Substitutions in a minibinder against a UPF0033 domain-containing protein

The binder covers a mostly helical surface of the target, a UPF0033 domain-containing protein from Gammaproteobacteria. Methionines, leucines and alanines make much of this patch nonpolar, with charged and polar residues alongside. All structures here are predicted, and every verdict on binding is computed from them rather than measured.

Target sequence: MMWFFGKKPARQSVTVKCEGRVVDIHELGSIHIQVSIDCRGAVCPRPQMLTMKALDQMQEGEVVELLVDNPGSAEAIPAMTLTLGSFHLATIRETDYWSIYLRKGATDSTGQT

Starting binder, 79 residues: DDDEEELERFLEHMFEAFVRVARIYIKNGLDVKKFFPSFKKFFESLIREASNNPKLRRLAKKFWKLMEEFLERELKKLN

Co-folded model of the target and the binder:
């Protein structure tokens, strides 16, 4: 399993922020996020791969924010969440990118959220 | 072809995750058909976005077919 997506050609970056903050999402209210991944500039499937790795490292109930500007990623990331034991909370279209919010869940053996 | 190996390992991981979840659904009497459309949409999105990336398109179609074959076999066991 490849766990590094940040192979470093010059000036290419994916920024991961693990500082907790609150985001106000119109239909959901205030959501506390634990991880934010800026994948703008990355092409399919790099944002999807980073999402998978982030969810693997998160605790149940934590929320990850993904910033993507690739339409395929904006569609595919919500579609992969259930397979990875997570929940798609929202996709918000910004001016030139999408903000996607996923919550890590315990949908497997426990049966509890 | 480092990119192709990376893509294949990613898709292998997604397929293995799909198999794990599908088996949990089946063992617990849950409706695996409710799970399948989300995973299908994921592959359809990858294939659509891979129009200019033949390696991704080929690999995504390969794993989609593996997923379909796995489900066909597992659902037959329930009948």
């Amino acid at each position: 399993m490849m766990w590094f997506f940040g192979k470093k050609p010059a000036r290419q970056s994916v920024t991961v922020k693990c500082e907790g903050r609150v985001v106000d999402i119109h239909e959901l209210g205030s959501i506390h996020i634990q991880v934010s991944i800026d994948c703008r500039g990355a092409v399919c499937p790099r944002p999807q791969m980073l999402t998978m790795k982030a969810l693997d490292q998160m605790q149940e109930g934590e929320v990850v924010e993904l910033l993507v500007d690739n339409p395929g990623s904006a569609e595919a990331i919500p579609a992969m969440t259930l397979t990875l034991g997570s929940f798609h909370l929202a996709t918000i279209r910004e001016t030139d990118y999408w903000s996607i919010y996923l919550r890590k869940g315990a949908t497997d053996s426990t049966g509890q959220t | 072809d480092d990119d192709e190996e990376e893509l294949e390992r990613f898709l292998e991981h997604m397929f293995e995750a799909f198999v794990r979840v599908a088996r949990i659904y089946i063992k617990n009497g849950l409706d695996v058909k409710k799970f399948f459309p989300s995973f299908k949409k994921f592959f359809e999105s990858l294939i659509r976005e891979a129009s200019n990336n033949p390696k991704l398109r080929r690999l995504a179609k390969k794993f989609w077919k593996l997923m379909e074959e796995f489900l066909e076999r597992e659902l037959k066991k329930l009948n």

At the start, the binder's first helix lays Phe10 and Met14 against target Met52 and Met80, while its second follows the target from Gly72 to Thr83. Each variant is made from the running best and compared with it, and substituted residues are always the binder's.

The first variant changes Ala17 to Lys in helix 1 and Glu49 to Asp in helix 2. Ala17 grazes target Thr83 and Leu84; Glu49 touches target Cys44 and hydrogen-bonds to the Gly72 backbone. Under these substitutions, predicted affinity moves upward, and both are kept. Lys17 lies against target Met52 and Leu84 and forms a salt bridge with Asp56, while Asp49 retains only Cys44. Lysine's nonpolar stem and charged tip plausibly suit this mixed surface, though neither change is tested alone.

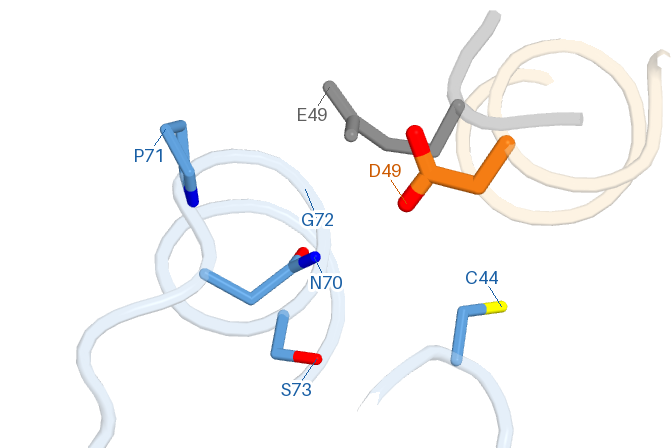
Glu49 to Asp, with the old side chain gray, the new one orange, and target residues including Cys44 and Gly72 blue. Here and below, any dashes link polar atoms that lie close in one sampled model; the description keeps to bonds found in a majority of the models.

Next come Glu6 to Phe and His13 to Asn, helix 1 positions resting on target Met49 and Met52 respectively. Against the running best, the prediction is worse. Both contacts persist, although binder Leu56 leaves target Pro45; the contacts offer no clear cause.

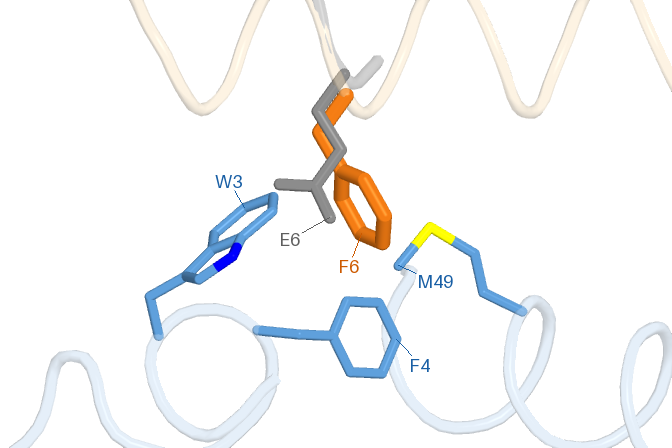
Glu6 to Phe near target Trp3, Phe4 and Met49, with the old binder laid onto the new pose.

Lys17 to Gly, Lys41 to Arg and Leu56 to Tyr span all three helices. Lys17 pairs with target Asp56, Lys41 touches target Glu75 and Ala79, and Leu56 meets target Pro45. Scoring suggests poorer binding. Gly17 gives up the salt bridge and nonpolar packing, Arg41 only brushes Glu75, and Tyr56 stays on Pro45. Losing the Lys17 side chain is a likely contributor.

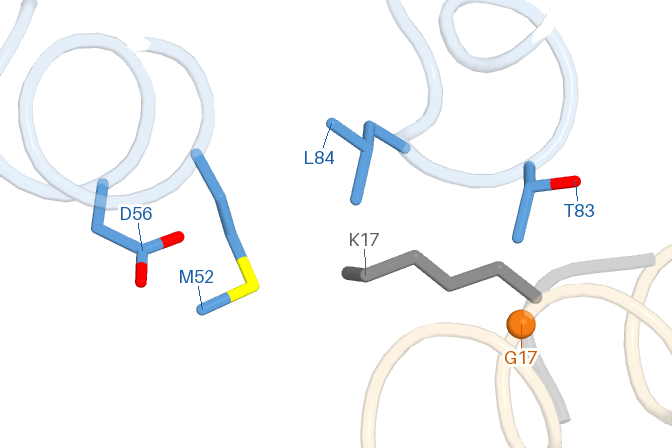
Lys17 to Gly beside target Met52, Asp56 and Leu84.

Another variant combines Lys17 to Leu, Ser38 to Gln and Ala60 to Val. Lys17 holds its salt bridge, Ser38 in helix 2 skims target Ala79 and Leu82, and Ala60 in helix 3 has no stable contact. This variant shows much poorer predicted binding. The binder cannot be placed reliably, so the cause is uncertain, though leucine cannot pair with target Asp56.

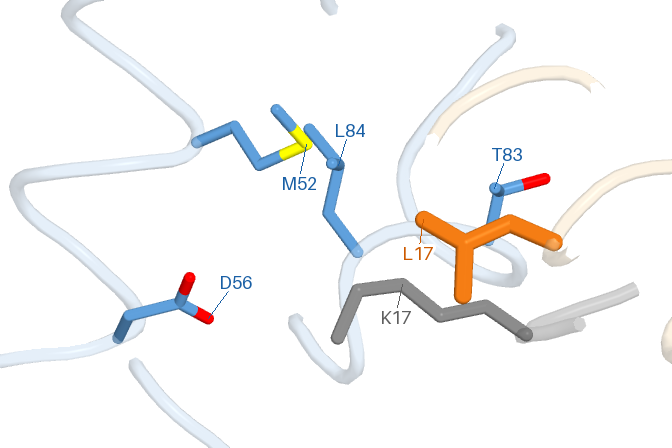
Lys17 to Leu with target Met52, Asp56 and Leu84.

Leu7 to Asp and Leu46 to Ser alter residues near target Pro45, which Leu7 rests on and Leu46 grazes. Should the binder carry both, its affinity is expected to hold about steady, and they are not kept. Asp7 gains a salt bridge to target Arg46 and Ser46 a hydrogen bond to target Gln48, but binder Phe10 and Met14 lose some packing, perhaps cancelling the gains.

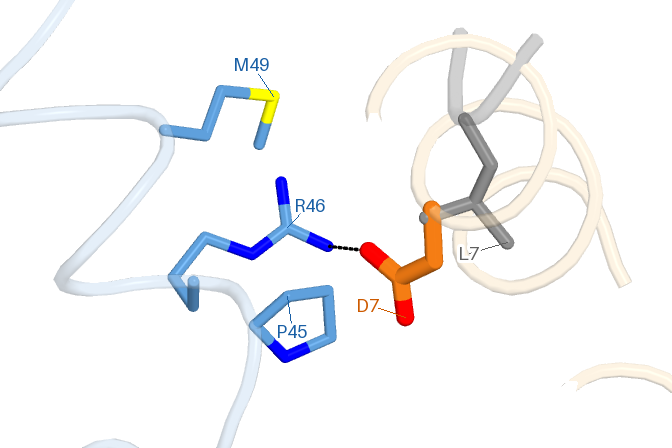
Leu7 to Asp near target Pro45, Arg46 and Met49.

Ser38 to Gln, Lys41 to Arg and Ser45 to Leu run along helix 2. Ser38 skims target Ala79 and Leu82, Lys41 touches target Glu75 and Ala79, and Ser45 meets target Ala76. Predicted affinity moves sharply upward, and this becomes the running best. Gln38 packs against Ala79 and Leu82 and hydrogen-bonds to the target backbone at Pro78, Thr81 and Leu82, and to the Thr81 side chain. Arg41 forms a salt bridge with Glu75, and Leu45 covers Glu75 and Ala76. Glutamine's longer reach seems to suit this target helix, but the credit belongs to the set.

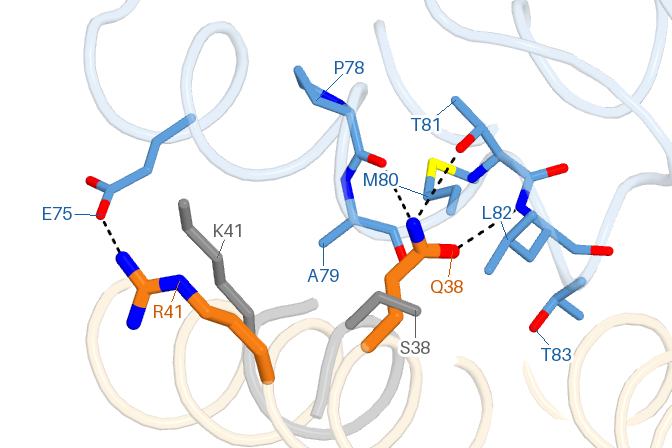
Ser38 to Gln and Lys41 to Arg near target Glu75 and Pro78 through Thr83, with the old binder laid onto the new pose.

Also on helix 2 are Phe39 to Met, Arg48 to Tyr and Asp49 to Trp, whose old side chains contact target Thr83, Glu75 and Cys44 respectively. The computed result is worse than the running best. Trp49 hydrogen-bonds to the Cys44 backbone and reaches target Pro45, but Tyr48 loses the Glu75 salt bridge and Met39 makes only glancing contact. The losses apparently outweigh the additions.

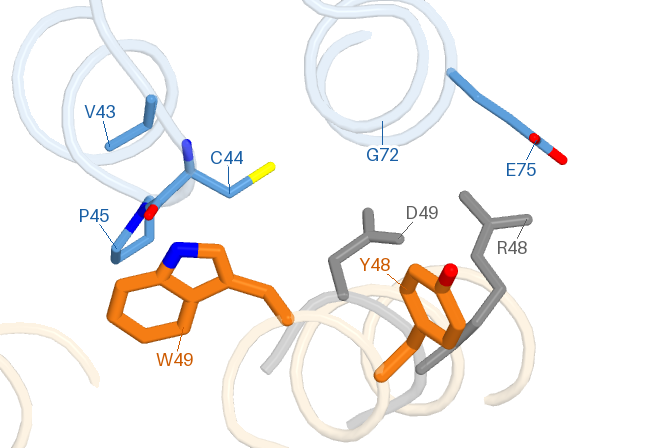
Asp49 to Trp and Arg48 to Tyr near target Cys44, Pro45 and Glu75.

Glu6 to Ala and His13 to Lys revisit the positions over target Met49 and Met52. Scoring suggests essentially unchanged binding, and the running best stands. Ala6 hardly reaches Met49, while Lys13 keeps Met52, so neither original side chain appears essential.

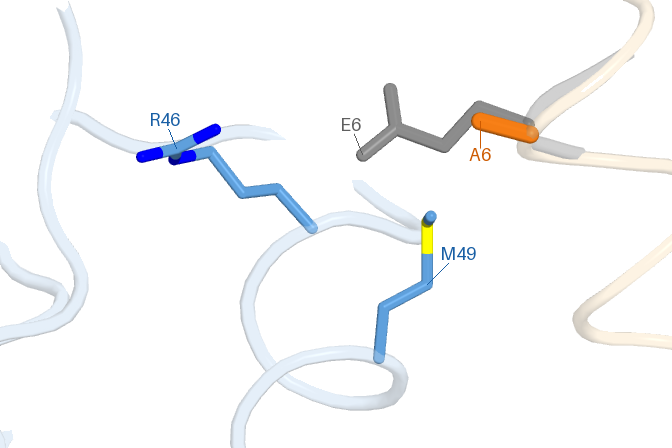
Glu6 to Ala beside target Arg46 and Met49.

The next variant carries Phe10 to Tyr, Lys34 to Gln and Arg41 to Met. Phe10 sits among target Gln48, Met49, Met52 and Met80, Lys34 grazes target Leu82, and Arg41 pairs with target Glu75. It shows far poorer predicted binding, with no dependable model of the complex. Burying a hydroxyl among methionines and removing a salt bridge are both possible causes.

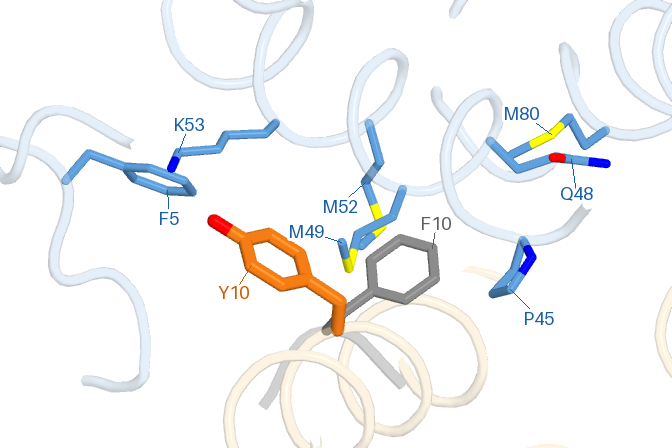
Phe10 to Tyr among target Gln48, Met49, Met52 and Met80.

Phe15 to His and Tyr25 to Leu in helix 1 accompany Phe39 to His. Phe15 has no lasting contact, Tyr25 brushes target Leu82, and Phe39 rests on target Thr83. With these substitutions, affinity is expected to rise, and all three carry forward. His39 keeps the packing and adds a hydrogen bond to Thr83, while His15 and Leu25 lie off the interface. A polar ring may suit threonine's hydroxyl, although its effect is not isolated.

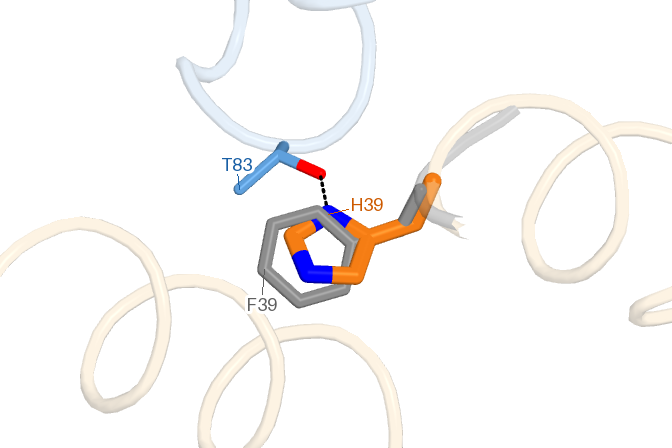
Phe39 to His beside target Thr83.

Asp2 to Arg, Phe35 to Leu and Leu56 to Met follow. Asp2 has no steady partner, Phe35 in helix 2 covers target Leu82 and Thr83, and Leu56 meets target Pro45. Modelled affinity scarcely moves, and none is kept. Leu35 retains only Leu82 and Met56 stays on Pro45, suggesting that other nonpolar side chains can serve here.

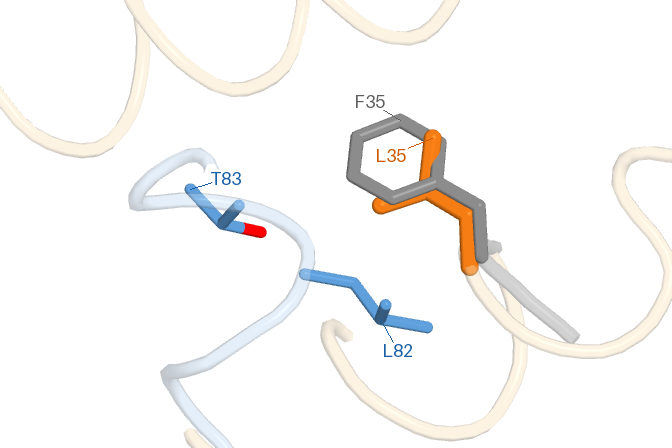
Phe35 to Leu beside target Leu82 and Thr83.

Phe35 to Leu, over target Leu82 and Thr83, now comes with Met67 to His and Phe70 to Thr, helix 3 positions away from the interface. The prediction is far worse than for the running best. Leu35 again retains Leu82, and the other two still lack stable contacts. Since Leu35 was tolerated before, the polar replacements in helix 3 are the likelier cause, perhaps by disturbing the binder's own packing.

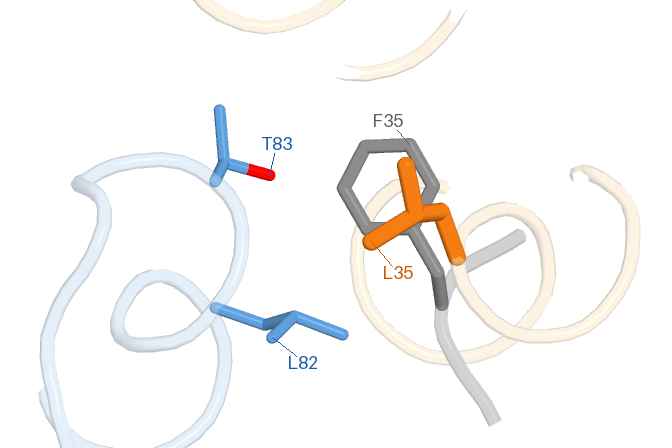
Phe35 to Leu in this variant, with target Leu82 and Thr83.

His13 to Lys, over target Met52, is paired with Glu72 to Lys, off the interface in helix 3. Scoring suggests little change in binding, and neither is retained. Lys13 still rests on Met52, its stem apparently standing in for the ring, and Lys72 finds no partner.

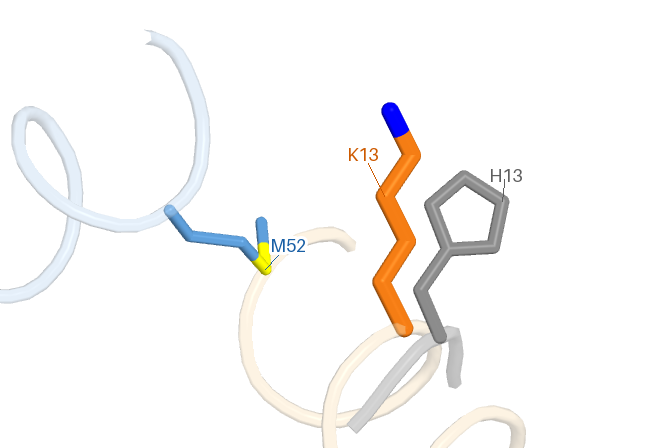
His13 to Lys beside target Met52.

Phe10 to Met, Arg48 to Gln and Asp49 to Glu replace the ring among the target's methionines, a salt bridge to target Glu75, and a faint contact with target Cys44 and Gly72. The variant shows much poorer computed binding. Met10 reaches target Lys53 but loses Gln48 and Met80, and binder Gln48 leaves Glu75. Closer packing by Glu49 seemingly cannot offset losing the ring and the positive charge.

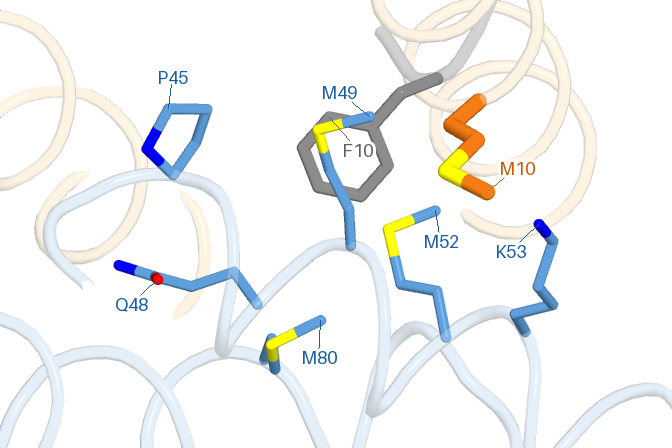
Phe10 to Met among target Gln48, Met49, Met52, Lys53 and Met80.

Glu44 to Arg and Ala50 to Leu change helix 2 residues without lasting target contacts. Should the binder carry them, its predicted affinity holds roughly steady, so the running best stands. Neither new side chain engages the target, which may explain the indifference.

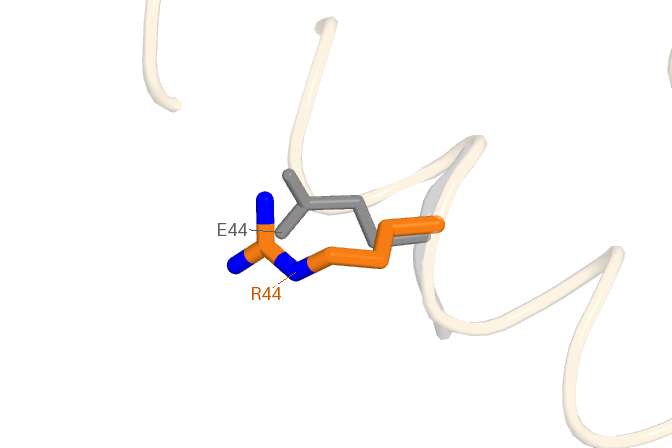
Glu44 to Arg, with no target residue close enough to draw.

Leu7 to Phe enlarges a residue on target Pro45, while Ser51 to Arg changes a loop residue with no steady contact. Predicted affinity moves steeply downward. No trustworthy placement emerges, so contacts cannot explain the drop; crowding by the larger ring is one possibility.

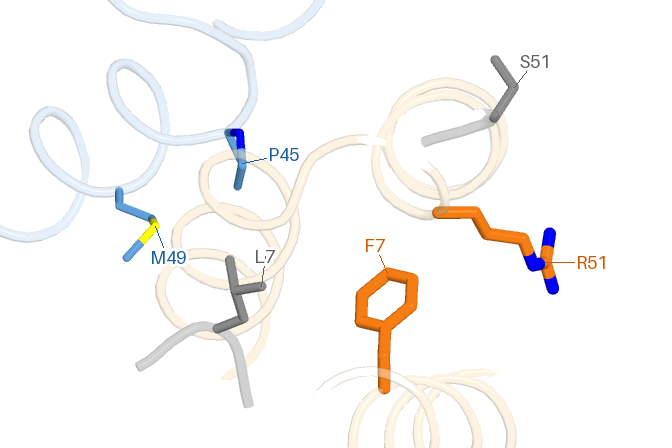
Leu7 to Phe and Ser51 to Arg with target Pro45 and Met49, the variant laid onto the earlier design's pose.

Lys34 to Ala joins Phe35 to Leu and Leu56 to Met. Lys34 grazes target Leu82, Phe35 covers it and Thr83, and Leu56 meets target Pro45. The prediction is about equivalent to the running best, which stays. Ala34 still grazes Leu82, and Leu35 and Met56 keep Leu82 and Pro45, again suggesting tolerance.

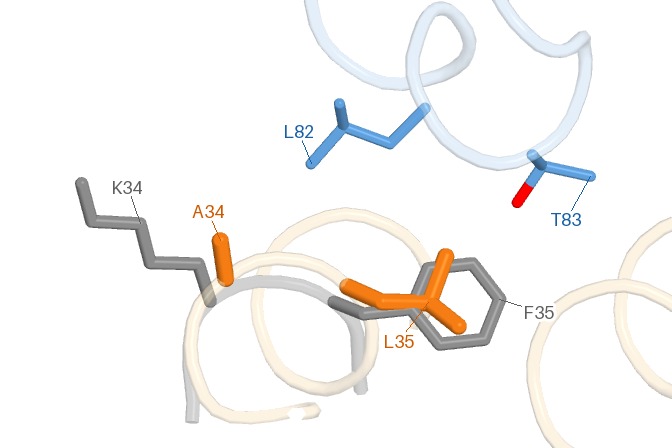
Phe35 to Leu and Lys34 to Ala near target Leu82 and Thr83.

Met14 to Val and Lys17 to Leu lie a turn apart on helix 1. Met14 contacts target Met52, Met80, Thr83 and Leu84, and Lys17 contacts target Met52, Leu84 and Asp56. Scoring suggests far poorer binding. Val14 only skims the surface, and Leu17 touches Thr83 with no salt bridge. Shorter reach and lost charge probably both contribute.

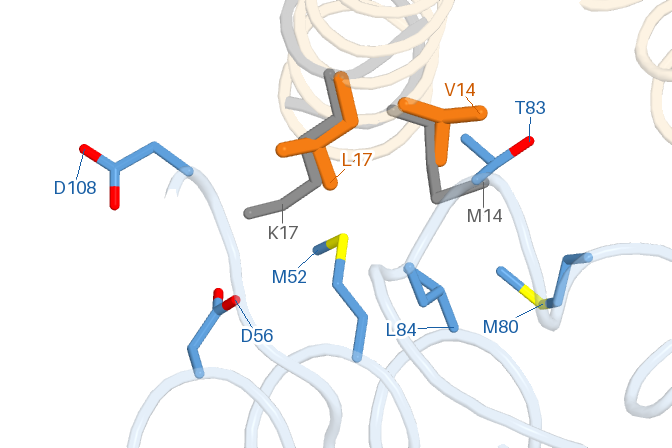
Lys17 to Leu and Met14 to Val near target Met52, Asp56, Met80, Thr83 and Leu84.

The best design overall carries Phe15 to His, Ala17 to Lys, Tyr25 to Leu, Ser38 to Gln, Phe39 to His, Lys41 to Arg, Ser45 to Leu and Glu49 to Asp. It is predicted to bind far better than the start, with a confidently modelled interface.

Final sequence: DDDEEELERFLEHMHEKFVRVARILIKNGLDVKKFFPQHKRFFELLIRDASNNPKLRRLAKKFWKLMEEFLERELKKLN

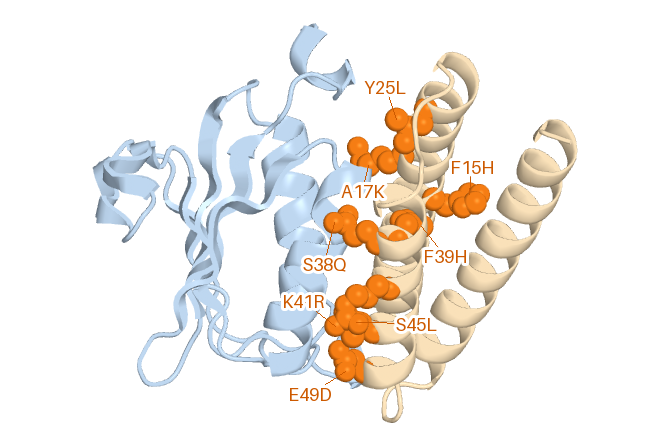
The final complex, target pale blue and binder pale orange, with side chains that differ from the start as orange spheres.

The predictions favor a nonpolar center, with binder Phe10 and Met14 on the target's methionines, supported by Phe42 and Leu45 in helix 2. Around it they favor polar side chains that reach a partner: Lys17 for target Asp56, Arg41 and Arg48 for target Glu75, Gln38 for the target backbone around Thr81, and His39 for target Thr83. Because substitutions came in groups, these individual roles remain inferences.

Binder positions 35 and 56 accept the nonpolar alternatives Leu and Met respectively, and position 13 accepts Lys. The predictions disfavor variants that replace Phe10, shorten Met14, remove the positive charge at 17, 41 or 48, put an aromatic ring at 6 or 7, or make Met67 and Phe70 polar, even though those last two lie outside the interface.